The target was a bacterial protein annotated as cytochrome c, mono- and diheme variants.

Target sequence: MKTLKRACTAAGLFTLAAGLALPLAGRAQERDPDDLIQRGRYLAQVASCNDCHTPGYFMSGGQVPETLWLTGDNFGWRGPWGTTYGSNLRLYLQNLSEEEWIRDARTLRRRPPMPWFNLNIMEEDDLRALYHYIRSLGEPGEPAPAYVPPDQEPATAYARFPSPPPGE

Starting minibinder: QDLEELLENGYVELYDPEKDLIVRLPLEPDRVSKEILERAYEFFSKFIDSDDDDLDEYIFDFLYRVRALYFA

The two are predicted to dock like this:
Amino acid sequence: MKTLKRACTAAGLFTLAAGLALPLAGRAQERDPDDLIQRGRYLAQVASCNDCHTPGYFMSGGQVPETLWLTGDNFGWRGPWGTTYGSNLRLYLQNLSEEEWIRDARTLRRRPPMPWFNLNIMEEDDLRALYHYIRSLGEPGEPAPAYVPPDQEPATAYARFPSPPPGE
Amino acid sequence: QDLEELLENGYVELYDPEKDLIVRLPLEPDRVSKEILERAYEFFSKFIDSDDDDLDEYIFDFLYRVRALYFA
């Protein structure tokens, strides 16, 4: 009994060893893929990825089922830059590793209205969260339409951004 | 100055080539007439399966979002 109690006390050393492992194990568990996916879902909404990259999201005030999120949109954004479309992010990320995505996010440039400058400053953990979330979504579907230069009329519906009234 | 004039007198143009439908939504919400809303219903019904009474909310939400996007 006393040897068993001392073995329980040595198993208390087991708890001390578990205590040393707990900080490492706890730290390793902080980046659970499920936590990244939930964070990425939140970021896709508040960083406005859905606004232009999800079909009908902008026009519906966000009333689009998640099964369609980030599949690209054939609704054009027209201005002096021509007509741009929110690309299919599911397709885009399928071709990238996580590290390639982070590098691209830090350095990419896009035509209006894509706010590339905000993406360039996003924290790395948030970029990882977006990557894992978007990769967790279902079938990507088709690419969005290609960029249309300003001297051409797009074949799709669009919103034309206002130009300054004077000058003509 | 040009920005204030654009906000007061400018518009966003919505185009649907299939119906040859053009809708000009004034950037100033007070200038969005009933006639403009009714034309916008035809455009927005492509994207939203809702009653016309609900469509006003979506049209103004769109307008405010476009203003925010343009100002940014």
């Amino acid at each position: 009994m006393k040897t068993l109690k001392r073995a329980c006390t040595a198993a208390g050393l087991f708890t001390l060893a578990a205590g040393l492992a707990l900080p490492l194990a706890g730290r390793a568990q902080e980046r659970d893929p499920d936590d990244l996916i939930q964070r990425g879902r939140y970021l896709a909404q508040v960083a406005s990825c859905n606004d232009c990259h999800t079909p009908g999201y902008f026009m519906s005030g966000g009333q689009v089922p998640e099964t369609l999120w980030l599949t690209g949109d054939n609704f054009g954004w027209r201005g002096p830059w021509g007509t741009t479309y929110g690309s299919n992010l599911r397709l885009y990320l399928q071709n990238l590793s996580e590290e390639e995505w982070i590098r691209d996010a830090r350095t990419l440039r896009r035509r209006p209205p894509m706010p590339w400058f905000n993406l360039n400053i996003m924290e790395e953990d948030d970029l990882r969260a977006l990557y894992h979330y978007i990769r967790s979504l279902g079938e990507p579907g088709e690419p969005a339409p290609a960029y249309v230069p300003p001297d051409q009329e797009p074949a799709t519906a669009y919103a034309r951004f206002p130009s300054p009234p004077p000058g003509e | 100055q040009d920005l204030e004039e654009l906000l007061e007198n400018g518009y966003v143009e919505l185009y649907d080539p299939e119906k040859d439908l053009i809708v000009r939504l004034p950037l100033e919400p007070d200038r969005v007439s009933k006639e403009i809303l009714e034309r916008a219903y035809e455009f927005f019904s492509k994207f939203i399966d809702s009653d016309d009474d609900d469509l006003d909310e979506y049209i103004f939400d769109f307008l405010y979002r476009v203003r925010a996007l343009y100002f940014a």

All structures and binding outcomes here were predicted by computation, and none was confirmed by measurement.

Round 1 changed the binder's Asp2 to Ser, Ser50 to Glu and Tyr70 to Phe, and the predicted binding verdict was favorable. Loop positions 2 and 50 had no stable target contact before or after. In helix 3, Tyr70 had rested against the target's Phe161 and Pro162, while Phe70 kept only Phe161. Shedding a hydroxyl may have suited that nonpolar patch, though no change was isolated. This variant became the running best.

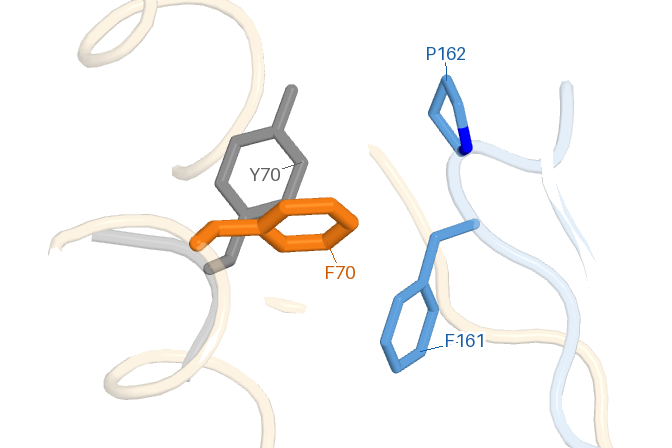
Tyr70 to Phe near the target's Phe161 and Pro162, with the old side chain gray, the new one orange and target residues blue. Each close-up shows one of several predicted models, with close polar atoms joined by dashes; the text follows the consensus of the predictions, so the two can differ.

Round 2 changed Ile48 to Val, which the prediction placed above the running best. The shorter loop residue lost the target's Met59 but stayed against its Ser60, and the binder's Leu27 gained contact with target Phe161. Removing one carbon may have let the binder settle more comfortably. Val48 was carried forward.

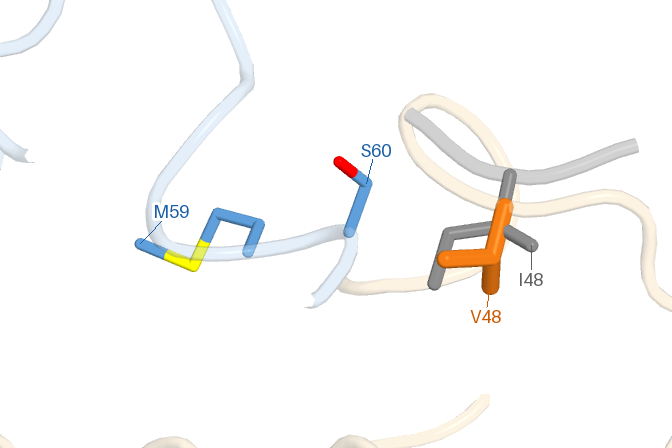
Ile48 to Val beside the target's Met59 and Ser60.

In round 3, where Phe47 went to Val, Tyr58 to Asn and Val66 to Tyr, predicted affinity fell sharply. No reliable complex emerged. Phe47 in helix 2 had lain against the target's Met59. In helix 3, Tyr58 had touched target Ser60 and hydrogen-bonded to Gln63, and Val66 had met target Phe58 and Phe161. Removing two rings while crowding in another may have spoiled the fit. All three changes were dropped.

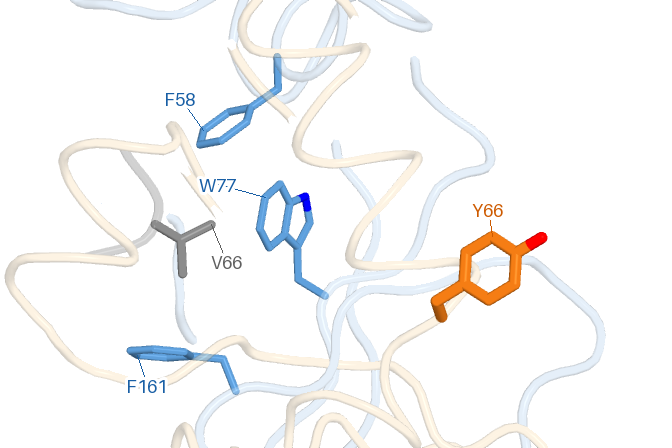
Val66 to Tyr, overlaid on the earlier pose, with the target's Phe58, Trp77 and Phe161.

In round 4, changing Tyr11 to Pro, Phe47 to Tyr and Tyr58 to Leu greatly decreased the binder's predicted affinity. Its placement became uncertain, and the variant was discarded. Tyr11, in strand 1, had made a backbone hydrogen bond with the target's Ser163 and touched its Pro166. Proline lacks a backbone NH and fits strands poorly, making it a plausible cause, although the residues facing target Met59 and Gln63 had changed too.

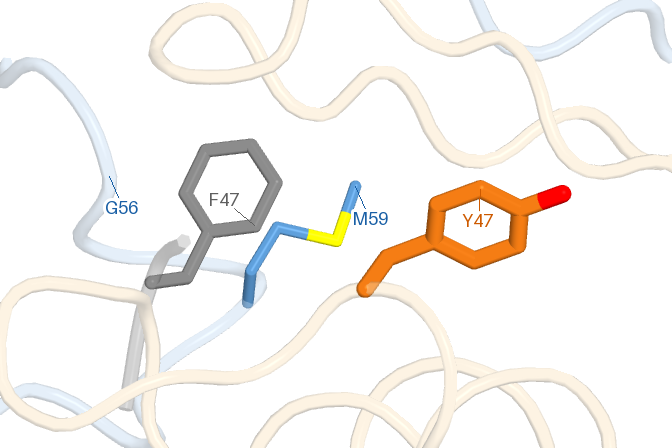
Phe47 to Tyr, overlaid on the earlier pose, near the target's Gly56 and Met59.

Round 5 changed Tyr58 to Gly, and the complex was predicted to bind less tightly than the running best. Glycine kept none of the contacts with target Ser60 and Gln63. The binder's Val48 also left target Ser60, and its Arg65 lost a salt bridge to target Asp51. A flexible residue with no side chain may have loosened helix 3 and its surroundings. Tyr58 stayed.

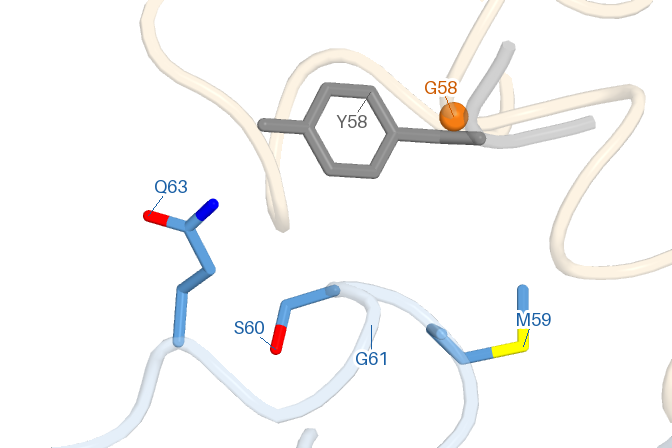
Tyr58 to Gly beside the target's Met59, Ser60, Gly61 and Gln63.

With Tyr15 changed to Arg, Phe62 to His and Phe70 to Tyr in round 6, the target was predicted to find the binder a far looser partner. The model could not dock it with confidence. Tyr15 in strand 1 had paired with target Tyr158, Phe62 in helix 3 had covered target Phe58 and Met59, and Phe70 had touched target Phe161. Tyr70 had been compatible with the starting complex, so suspicion fell more on the other two polar replacements. None was kept.

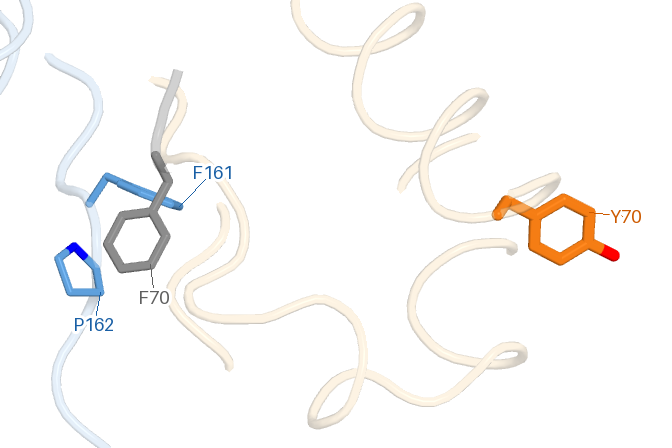
Phe70 to Tyr, overlaid on the earlier pose, near the target's Phe161 and Pro162.

For round 7, with Lys46 to Asn, Tyr58 to Leu and Leu69 to Met, the computed binding verdict was about neutral. Position 46 in helix 2 had no lasting target contact either way. Leu58 gave up the hydrogen bond and only grazed the target from Met59 to Gln63, suggesting that the bond was dispensable. In helix 3, Met69 matched leucine's contacts with target Phe58, Trp77 and Pro113. The running best stood.

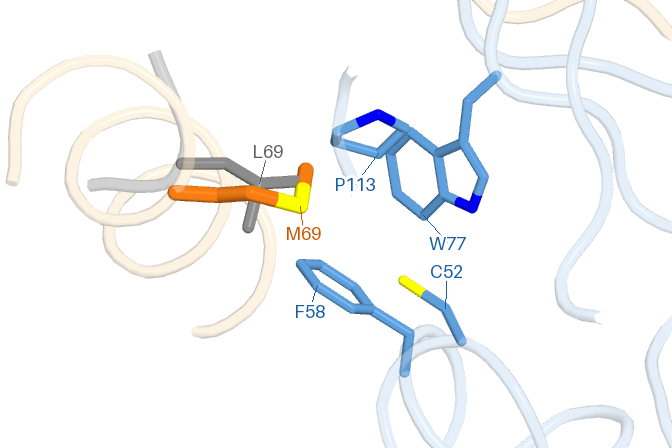
Leu69 to Met among the target's Cys52, Phe58, Trp77 and Pro113.

Round 8 changed Leu6 to Tyr, Tyr15 to Lys and Asp61 to Thr, and the prediction put it below the running best. In helix 1, Tyr6 extended leucine's contact with target Pro162 through to Pro165 and hydrogen-bonded to the Ser163 backbone. Lys15 stayed paired with target Tyr158 and added a salt bridge to Glu153. Thr61 in helix 3 lost a faint touch on target Gly61, and the binder's Leu27 left target Phe161. Exposed polar bonds compete with water and may have added little, but the contacts did not clearly explain the decline. The variant was dropped.

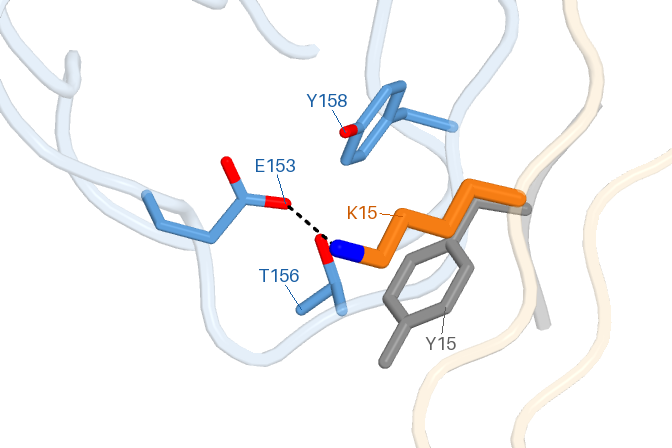
Tyr15 to Lys near the target's Glu153, Thr156 and Tyr158.

In round 9, where Leu3 became Val, predicted affinity was roughly preserved. Neither side chain at this helix 1 position held a contact with the target, which probably explained the indifference. Leu3 was retained.

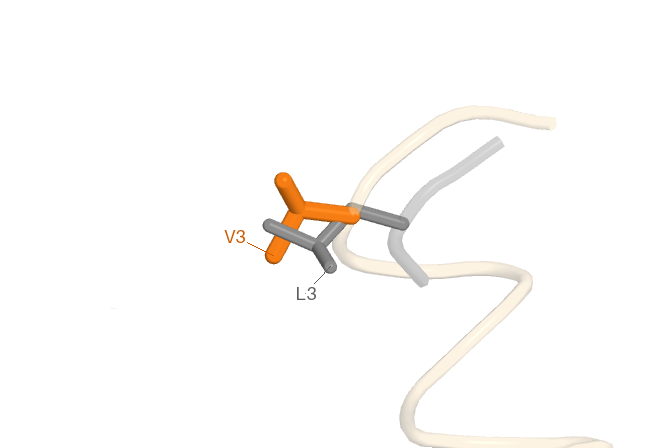
Leu3 to Val, with no target residue close enough to draw.

In round 10, changing Leu6 to Ile, Phe47 to Tyr and Tyr58 to Leu increased the binder's predicted affinity. Ile6 only brushed target Pro162, Tyr47 kept its ring against target Met59, and Leu58 lightly touched the target around Ser60 and Gln63. Elsewhere, the binder's Glu50 gained a hydrogen bond to target Gln63 and its Tyr11 settled against target Ser163 and Pro164, while Arg65 lost its salt bridge to target Asp51. The gain may have come from this rearrangement and could not be assigned to one change. The variant became the running best. Since Tyr47 and Leu58 had also appeared in round 4, Pro11 now looked the likelier cause of that loss.

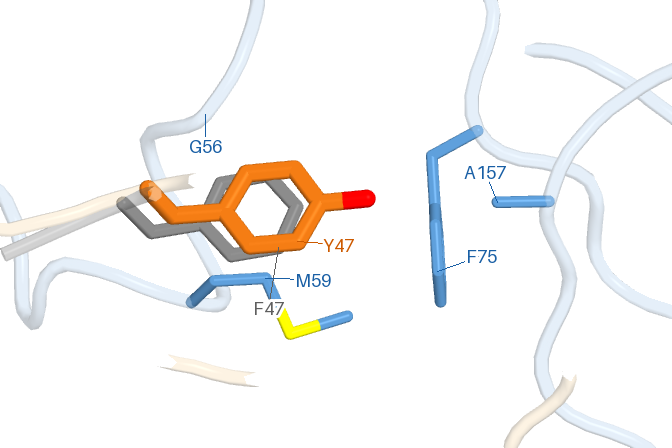
Phe47 to Tyr with the target's Gly56, Met59, Phe75 and Ala157.

Round 11 changed Leu69 to Met alone, and the complex was predicted to bind about as tightly as the running best. Both side chains nestled against the target's Phe58, Trp77 and Pro113. That pocket apparently accepted either of these similarly sized hydrophobic residues. Leu69 stayed.

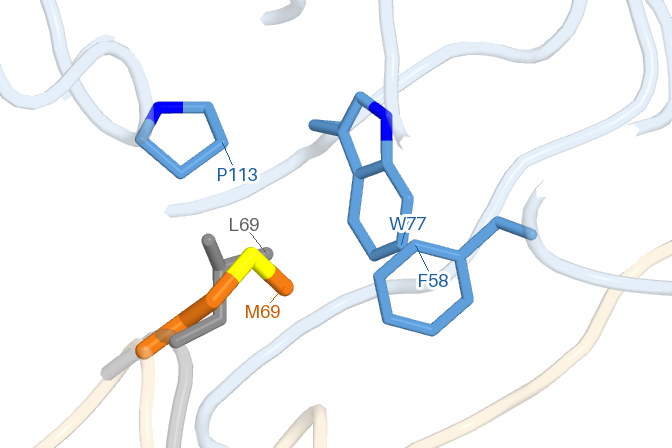
Leu69 to Met against the target's Phe58, Trp77 and Pro113.

With Leu3 changed to Val on the newer design in round 12, the target was expected to find the binder an essentially unchanged partner. Position 3 again stayed clear of the target. The binder's Tyr11 lost its packing on target Ser163 and Pro164 at no evident cost, so those contacts probably mattered little. The change was not adopted.

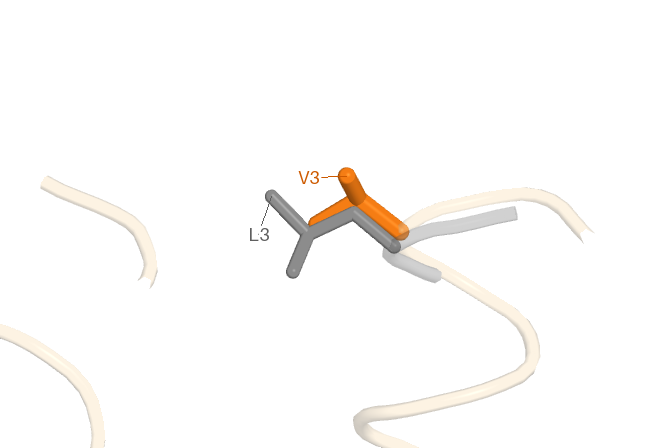
Leu3 to Val, with no target residue near enough to show.

For round 13, with Leu3 to Val, Phe62 to Tyr and Arg65 to Lys, the predicted binding verdict was strongly unfavorable. No dependable pose was found. Phe62 had covered target Phe58 and Met59, and Arg65 in helix 3 had both leaned on target Phe58 and hydrogen-bonded to its backbone. Val3 had been harmless alone, which pointed to the added hydroxyl at 62, the lost guanidinium group at 65, or both. The running best was unchanged.

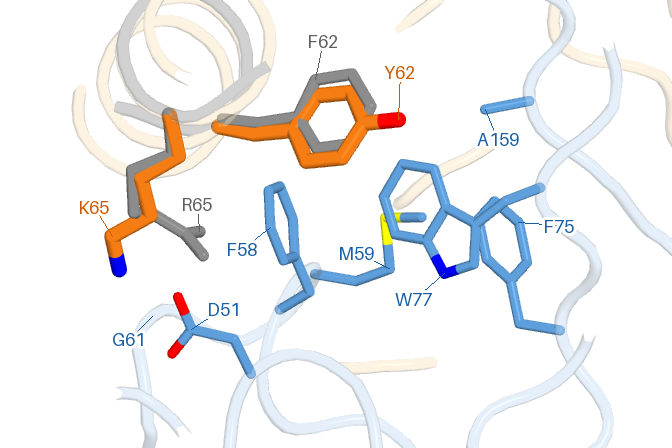
Phe62 to Tyr and Arg65 to Lys, overlaid on the earlier pose, with target residues including Asp51, Phe58, Met59 and Trp77.

Round 14 changed Leu21 to Gln, which the prediction placed far below the running best. The binder no longer had a convincing position on the target. Leu21 in strand 2 had made no stable target contact, so the contacts did not explain this. The leucine may have supported the binder's own fold, and it was retained.

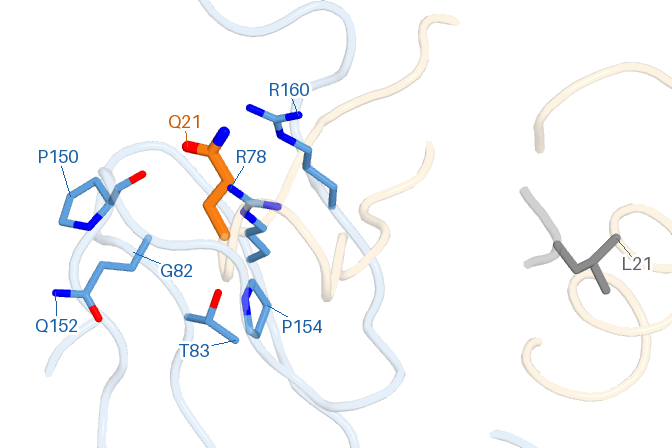
Leu21 to Gln, overlaid on the earlier pose, with target residues including Arg78, Gln152, Pro154 and Arg160.

In round 15, where Phe62 alone became Tyr, predicted affinity dropped steeply. The complex could not be modelled reliably. One hydroxyl was thus enough to account for round 13, although Lys65 remained untested alone. The nonpolar site at target Phe58 and Met59 probably offered a polar group neither room nor a partner, which also fitted the result with His62. Phe62 stayed.

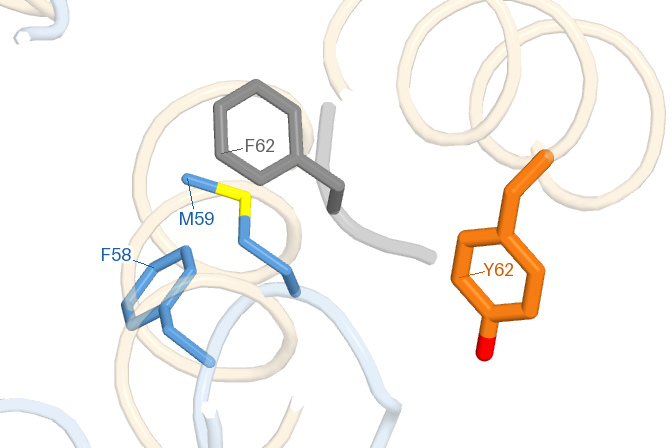
Phe62 to Tyr, overlaid on the earlier pose, against the target's Phe58 and Met59.

In round 16, changing Tyr15 to Leu, Arg65 to Gln and Phe70 to Ala greatly decreased the binder's predicted affinity. Leu15 kept the backbone bond and packing with target Tyr158. Gln65 still touched target Phe58 but lost the hydrogen bond to its backbone. Phe70 had by then reached target Trp81, Pro113 and Phe161, whereas Ala70 met only Phe161. Contacts also shifted around strand 1. The emptied hydrophobic space and missing bond were plausible causes, but could not be separated. The variant was rejected.

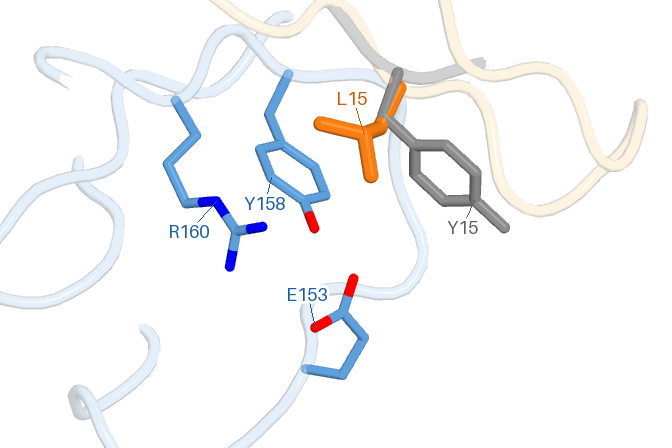
Tyr15 to Leu near the target's Glu153, Tyr158 and Arg160.

Round 17 changed Phe44 to Lys, Lys46 to Tyr and Phe62 to Leu, and the complex was predicted to bind far less tightly than the running best. Its arrangement was uncertain. Phe44 in helix 2 and Phe62 had both pressed on target Met59, while Lys46 had no regular target contact. Replacing those rings with a charge and a smaller side chain may have dismantled the methionine's hydrophobic cradle. None of the changes was kept.

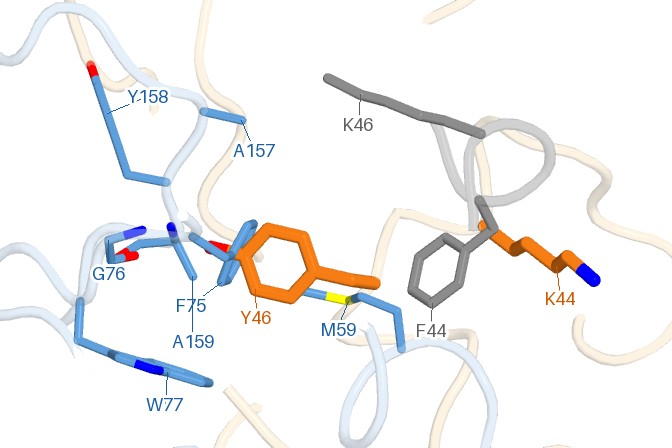
Phe44 to Lys and Lys46 to Tyr, overlaid on the earlier pose, with target residues including Met59, Phe75 and Trp77.

With Leu27 changed to Met, Phe44 to Ala and Leu58 to Phe in round 18, the target was predicted to find the binder a much looser partner. No trustworthy complex formed in the model. The loop residue Leu27 had touched target Phe161, Phe44 had lain on target Met59, and Leu58 had only skimmed the target. Position 58 had accommodated a ring before, so losing Phe44 seemed a likelier cause, though unproven. The variant was dropped.

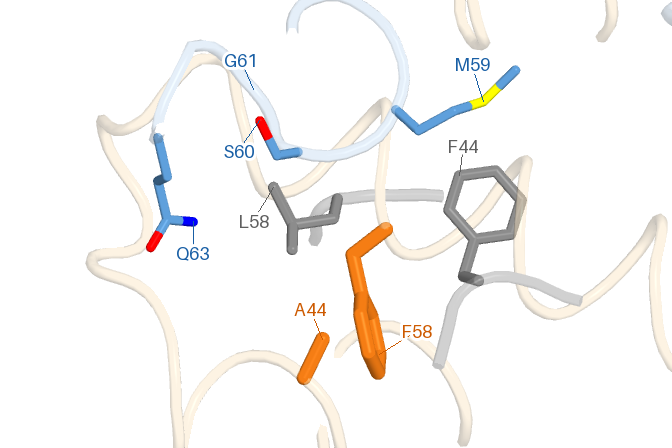
Leu58 to Phe and Phe44 to Ala, overlaid on the earlier pose, near the target's Met59, Ser60, Gly61 and Gln63.

The overall best was the round 10 design, predicted to bind far better than the start and with a confidently modelled interface. It carried Asp2 to Ser, Leu6 to Ile, Phe47 to Tyr, Ile48 to Val, Ser50 to Glu, Tyr58 to Leu and Tyr70 to Phe.

Final sequence: QSLEEILENGYVELYDPEKDLIVRLPLEPDRVSKEILERAYEFFSKYVDEDDDDLDELIFDFLYRVRALFFA

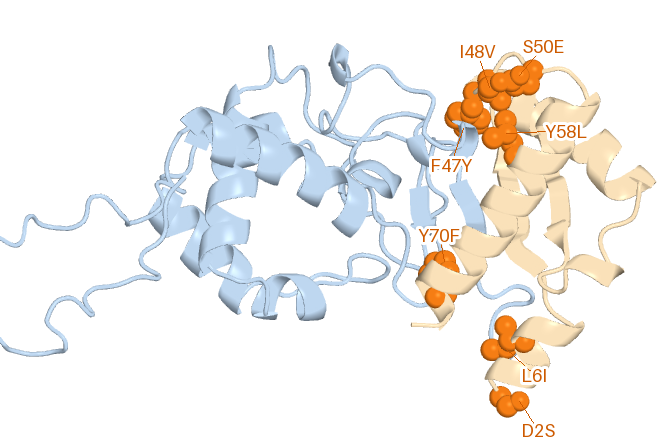
The whole final complex, with the target pale blue, the binder pale orange and side chains that differ from the start as orange spheres.

The predictions favored a binder that paired a strand with the target and covered its hydrophobic patches. Binder Tyr11, Glu13 and Tyr15 made backbone bonds to target Ser163, Arg160 and Tyr158, with Glu13 adding a salt bridge to Arg160. Target Met59 was best served by aromatic residues at binder positions 43, 44, 47 and 62, with Phe or Tyr acceptable at 47 but only Phe faring well at 62. Target Phe58, Trp77, Trp81, Pro113 and Phe161 were covered by binder Val66, Leu or Met at 69, and Phe70, with Arg65 bonding to the target's Phe58 backbone. At the rim, the favored design had Val48 on target Ser60, Glu50 bonded to target Gln63, and Leu58.

On single changes, the predictions argued against Tyr62, Gly58 and Gln21 in the binder, the last despite Leu21 having no stable target contact. Less certainly, from combined changes, they disfavored proline in the pairing strand, loss of the rings at 44 or 70, and a bulky residue at 66. Extra contacts alone did not ensure better predicted binding.